Interface changes in a minibinder against a RelE family toxin

Target, a type II toxin-antitoxin system RelE family toxin from Dolichospermum: MNEGKQYKLKIKKSARKELLKLQPKFFKQVMSKIITLLDNPQPQDYKSLKGCPDLYRVDQGEFRIIYTIQEEEIEIFRVGKRNDDEVYENL

Starting binder, 94 residues: SVEELLEKLTELVIKNPESISSENEELIKLVKELKKEGLDPNEFFFKIMDKVEEYYEAKGMEEKYDEVMKRLIRALMEAYEKVAEEEEEEEESQ

This is the structural model for those sequences.
Amino acid sequence: MNEGKQYKLKIKKSARKELLKLQPKFFKQVMSKIITLLDNPQPQDYKSLKGCPDLYRVDQGEFRIIYTIQEEEIEIFRVGKRNDDEVYENL
Amino acid sequence: SVEELLEKLTELVIKNPESISSENEELIKLVKELKKEGLDPNEFFFKIMDKVEEYYEAKGMEEKYDEVMKRLIRALMEAYEKVAEEEEEEEESQ
Repeated sequence: MNEGKQYKLKIKKSARKELLKLQPKFFKQVMSKIITLLDNPQPQDYKSLKGCPDLYRVDQGEFRIIYTIQEEEIEIFRVGKRNDDEVYENL
Repeated sequence: SVEELLEKLTELVIKNPESISSENEELIKLVKELKKEGLDPNEFFFKIMDKVEEYYEAKGMEEKYDEVMKRLIRALMEAYEKVAEEEEEEEESQ
């Protein structure tokens, strides 16, 4: 039960590099989705990644966000296009 | 001039960590100036986050940075959108 728990946000360097490449419109959309995870870490569109315990994914438009959920922390591991296998590399 | 704008924005955040928002007129002004300098939001966003993190880390107050980060992200993204909307409206009305 999440009773107003505040999650910290960490952005892994690999995810930061991908976010830096986005056009401003997509950057805003992806970051807005990331902020919603701090309020609701398991939205209806989230899914667990097979073979990678504690990694989850959500989508924003053409982009996929891979992240972890800890007691007090959401860490963004990767951001990439949904149909690009690179988003799963080096996890 | 970009670096000066980034320093002013950083100082604004550090001085007012509990009240920083997209309603802050100085924040809007600084974001507008950064956008006019051609700096994309993804770039200036991380530059500001790094400067604020360095400030709190140097003071041993990393937990304060964690508390401020969520508010800062929302304020910057909302401020940028307001500036972009104002520019489109001005172009259409001229």

Binder helices 3 and 4 cover a mostly helical face of the target. Target L19, L20, F27, M31 and I35 form a hydrophobic patch, bordered by charged R16, K28 and D39 and by a strand carrying K8 and L9. All structures and outcomes here are computed, with no experimental confirmation. Each candidate alters the baseline, the best binder so far.

Candidate 1. E81K reverses a charge in helix 4, where the glutamate rests against target K28. Verdict: a predicted loss. No reliable pose emerges, possibly because the two lysines repel.

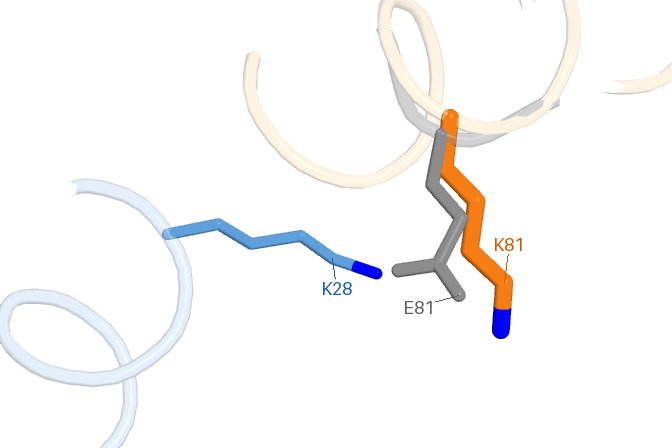
E81K near target K28, with the old side chain gray, the new one orange and the target's residues blue. In every panel, a dashed line is a polar contact in that particular model; the text follows the consensus of the predictions, so the two can differ.

Candidate 2. E53Q changes a helix 3 glutamate that has no steady target contact. I'd call it a big winner for predicted binding. Q53 hydrogen-bonds to the backbone of target L9, probably using the amide donor that glutamate lacks. The pose shifts: binder E63 reaches target Q6, and binder D66 leaves target K8 for a spot near the like-charged target D39. E53Q enters the baseline.

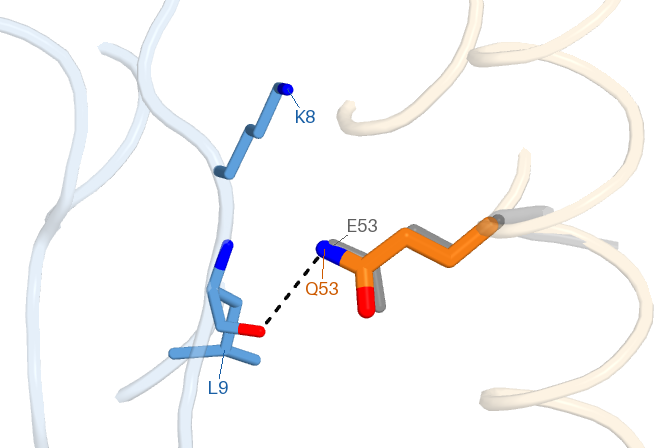
E53Q with target K8 and L9, the old binder laid onto the new pose.

Candidate 3. M77V shortens a helix 4 side chain lying against target P24, F27 and K28. With it, the modelled hold on the target loosens sharply. Valine only grazes target K28, M31 and S32, the pose moves, and binder Q53 loses its hydrogen bond. Methionine's reach seems necessary to fill this space.

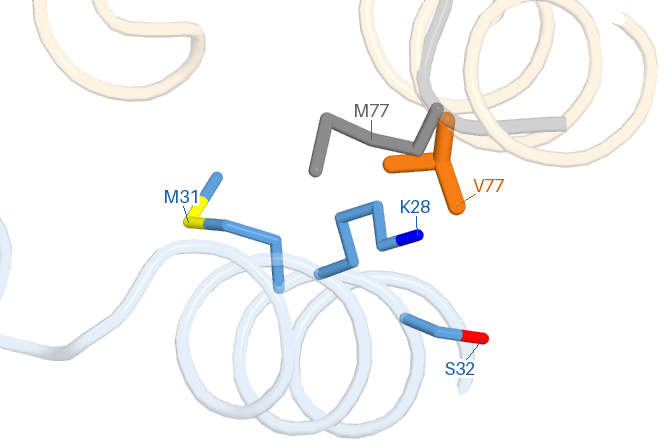
M77V with target K28, M31 and S32, the old binder laid onto the new pose.

Candidate 4. N42F and D50Y are both in helix 3. N42 hydrogen-bonds to the backbone of target L19 and L22 and touches L20 and F27, while D50 forms a salt bridge with target R16. Verdict: a large predicted loss. The binder has no dependable placement. Both changes remove polar links, so either could be responsible.

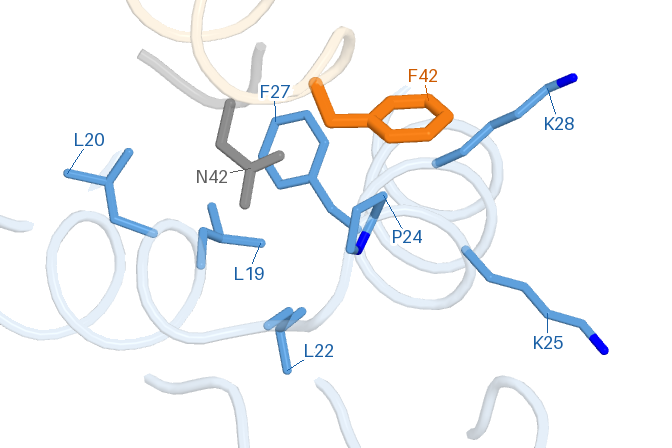
N42F among target L19, L20, L22, P24 and F27.

Candidate 5. E43Y and F45M also fall in helix 3, where E43 brushes target L20 and F45 sits against target F27 and M31. I'd call the pair a heavy loser for predicted binding. The pose is uncertain. Losing the ring at 45 is a plausible cause, but the added tyrosine cannot be ruled out.

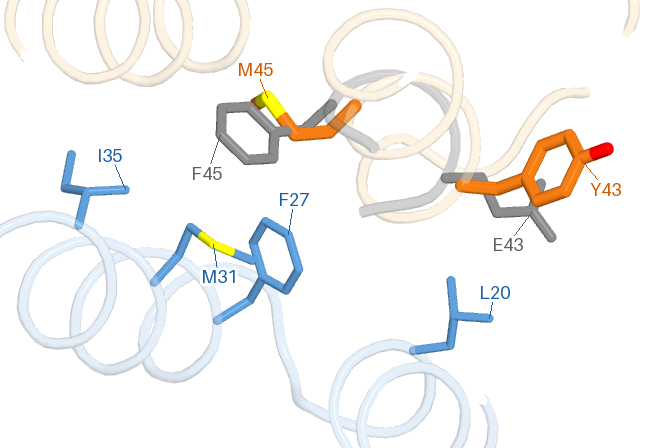
F45M and E43Y with target L20, F27, M31 and I35.

Candidate 6. R74H replaces a helix 4 arginine that, in this baseline, only skims target K28. The modelled hold tightens. Histidine makes light contact with target K28 and S32, and binder E81 gains a salt bridge to K28. Removing a positive charge near that lysine may help it pair with the acid. R74H is carried forward.

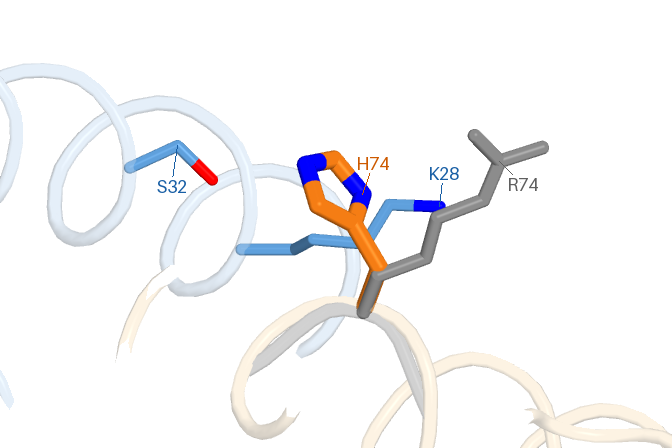
R74H beside target K28 and S32.

Candidate 7. F46V and K70R touch both helices. F46 lies against target R16, L19, L20 and F27, and K70 pairs with target D39. Verdict: a steep predicted loss. No trustworthy pose results. Arginine keeps the charge while valine gives up much hydrophobic surface, so I suspect F46V, though neither is tested alone.

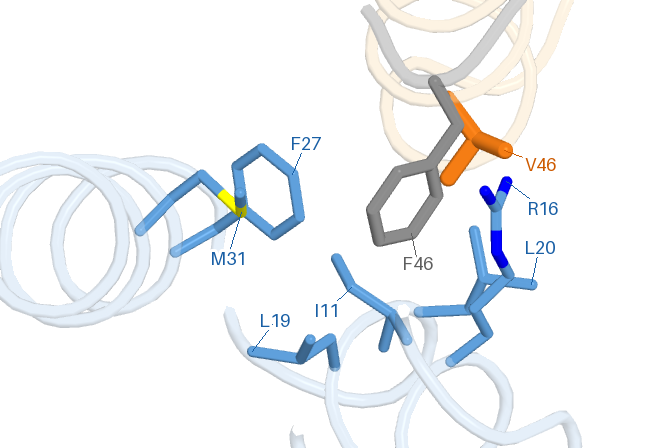
F46V with target R16, L19, L20 and F27, the variant laid onto the earlier pose.

Candidate 8. D40Q changes a loop residue at the fringe of target L20, and E81Y changes the salt-bridge partner of target K28. I'd call this a major loser for predicted binding. The placement is unreliable. As in candidate 1, position 81 loses its acid, but D40Q may contribute too.

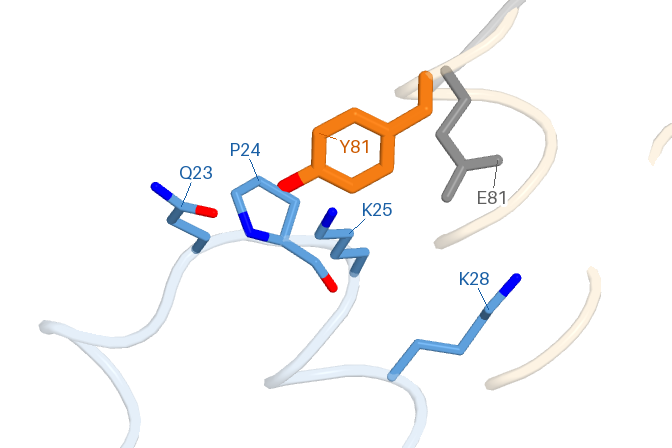
E81Y near target P24 and K28, the variant laid onto the earlier pose.

Candidate 9. N42V replaces the helix 3 asparagine bonded to the backbone of target L19 and L22. The computed hold loosens greatly. Valine still touches target L20 and F27 but makes neither hydrogen bond. This lone change suggests that packing cannot stand in for the amide.

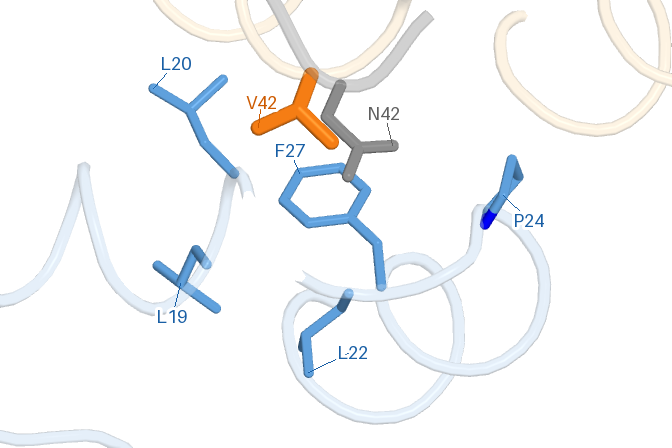
N42V with target L19, L20, L22 and F27.

Candidate 10. D50L swaps out the helix 3 acid paired with target R16. Verdict: a predicted loss. Leucine hardly meets R16, and the bridge from binder E81 to target K28 also goes. New contacts from binder F46 to target I11 and binder M49 to target L9 apparently cannot make up for the lost charge pairs.

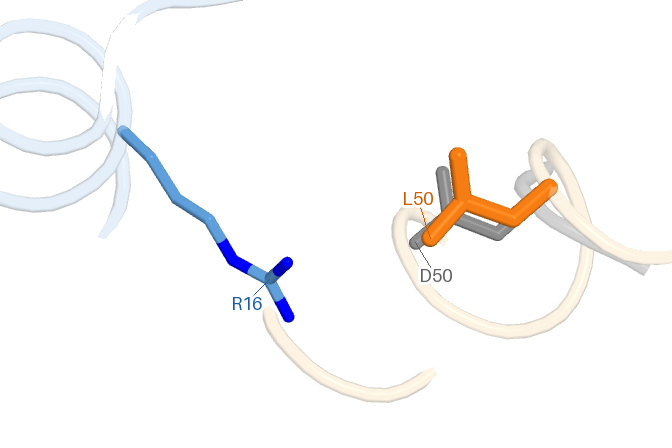
D50L beside target R16.

Candidate 11. D50G removes the side chain at that same salt bridge to target R16. I'd call it a severe loser for predicted binding. Glycine keeps no steady contact, and binder Q53 lets go of target L9. Glycine's flexibility may unsettle helix 3, which would explain a larger drop than with leucine.

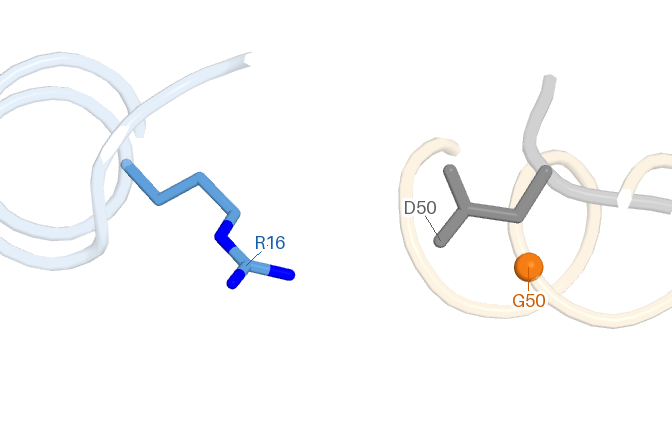
D50G beside target R16.

Candidate 12. N42F comes with E63D. N42 bonds to the backbone of target L19 and L22, and E63, in helix 4, rests on target Q6. The modelled hold becomes much looser. F42 meets target L20, P24 and F27 without hydrogen bonds, and D63 scarcely reaches Q6. Binder M69 and I73 lose contacts with target I35 and M31, perhaps because the bulky ring disturbs the fit.

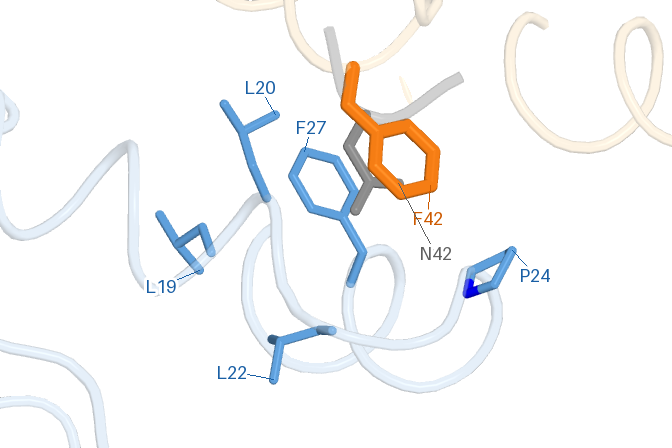
N42F with target L19, L20, L22, P24 and F27.

Candidate 13. N42Q and E63D revisit those positions, which face the target's L19 and L22 backbone and its Q6. Verdict: a predicted loss. Q42 keeps the hydrogen bond to L22 but not to L19, and D63 still touches Q6. With E63D common to both, the milder drop than in candidate 12 favors an amide over a ring at 42. Glutamine may be too long to make both bonds.

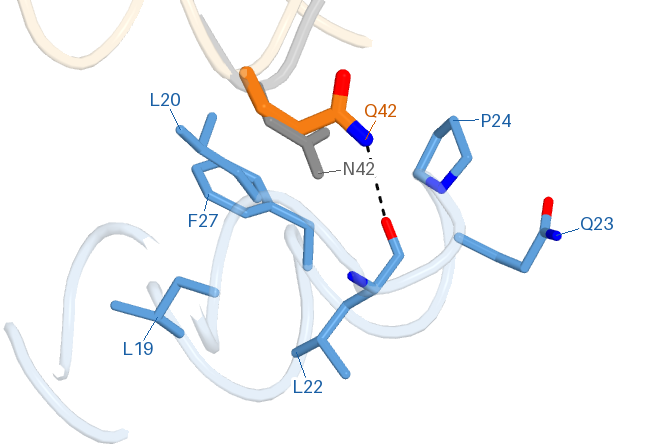
N42Q with target L19, L20, L22 and F27.

Candidate 14. F46K changes the helix 3 ring lying on target R16, L19, L20 and F27, and H74N changes a light contact with target K28 and S32. I'd call the pair a big loser for predicted binding. No firm pose is found. A lysine on hydrophobic surface beside positive R16 is the likelier cause, though it is not isolated.

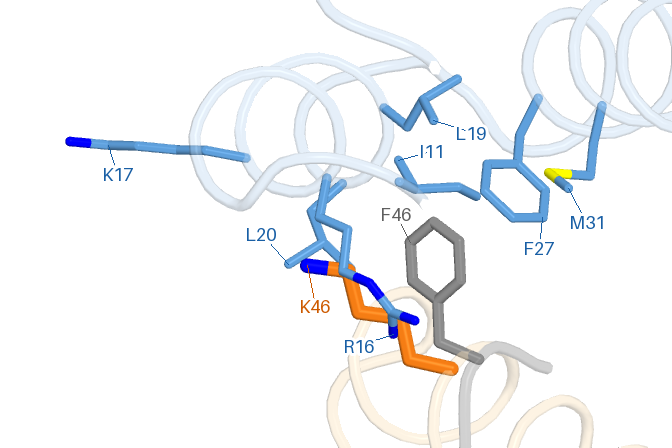
F46K with target R16, L19, L20 and F27, the variant laid onto the earlier pose.

Candidate 15. I73E puts an acid in helix 4, where isoleucine nestles among target F27, K28, M31 and I35. The computed hold weakens sharply. Glutamate hydrogen-bonds to target S32 and retains M31 and I35, but loses F27 and K28. One hydrogen bond probably cannot pay for a charge in this hydrophobic patch.

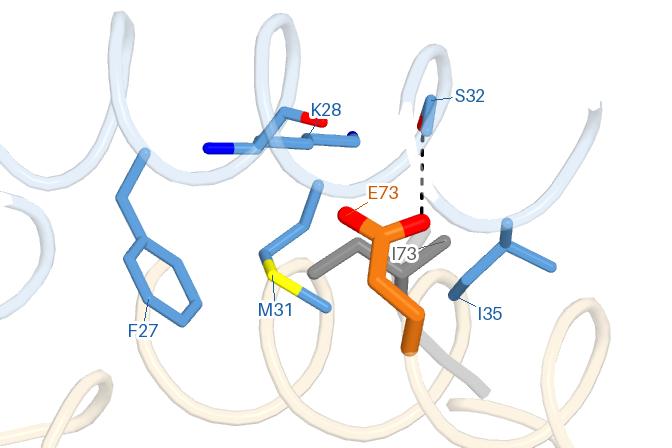
I73E with target F27, K28, M31, S32 and I35.

Candidate 16. E63R and D66T are both in helix 4. E63 rests on target Q6, while D66 touches target L38 close to the like-charged D39. Verdict: a predicted gain. R63 and T66 keep the Q6 and L38 contacts, binder E62 reaches target K8, and binder H74 hydrogen-bonds to target S32, although binder E57 loses a salt bridge to K8. Relief of repulsion near D39 is a plausible reason, but neither change can be credited alone. Both are kept.

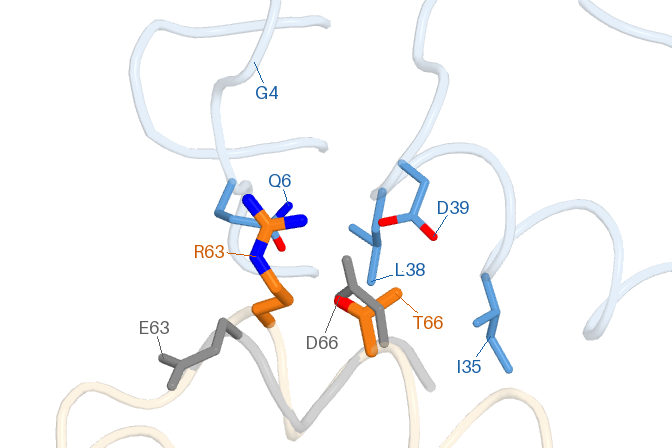
D66T and E63R with target Q6, L38 and D39.

Candidate 16 is the best design overall. It carries E53Q, E63R, D66T and R74H, has a confidently modelled interface, and is predicted to bind far better than the start.

Final binder: SVEELLEKLTELVIKNPESISSENEELIKLVKELKKEGLDPNEFFFKIMDKVQEYYEAKGMERKYTEVMKRLIHALMEAYEKVAEEEEEEEESQ

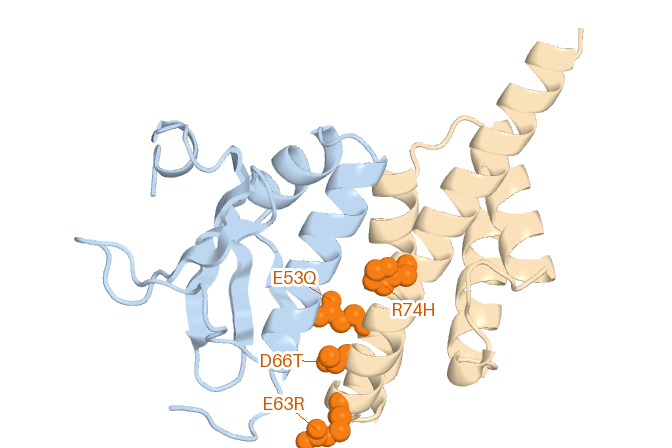
The final complex, target pale blue and binder pale orange, with side chains that differ from the start as orange spheres.

The predictions favor a hydrophobic core on the binder: I73 and a long M77 against the target's F27 patch, alongside the rings of F45 and F46, which are only changed in pairs with other positions. They also favor amides that bond to target backbone, with asparagine at 42 for target L19, L20 and L22, and glutamine at 53 for target L9.

Around the rim, they favor binder acids D50 and E81 opposite target R16 and K28, with binder K70 retained opposite target D39. Histidine does better than arginine at 74, and R63 with a neutral T66 does better than the two original acids. The things to avoid are a charge in the hydrophobic patch, a short side chain at 77, a nonpolar residue at 42 or 50, and a positive charge facing target K28.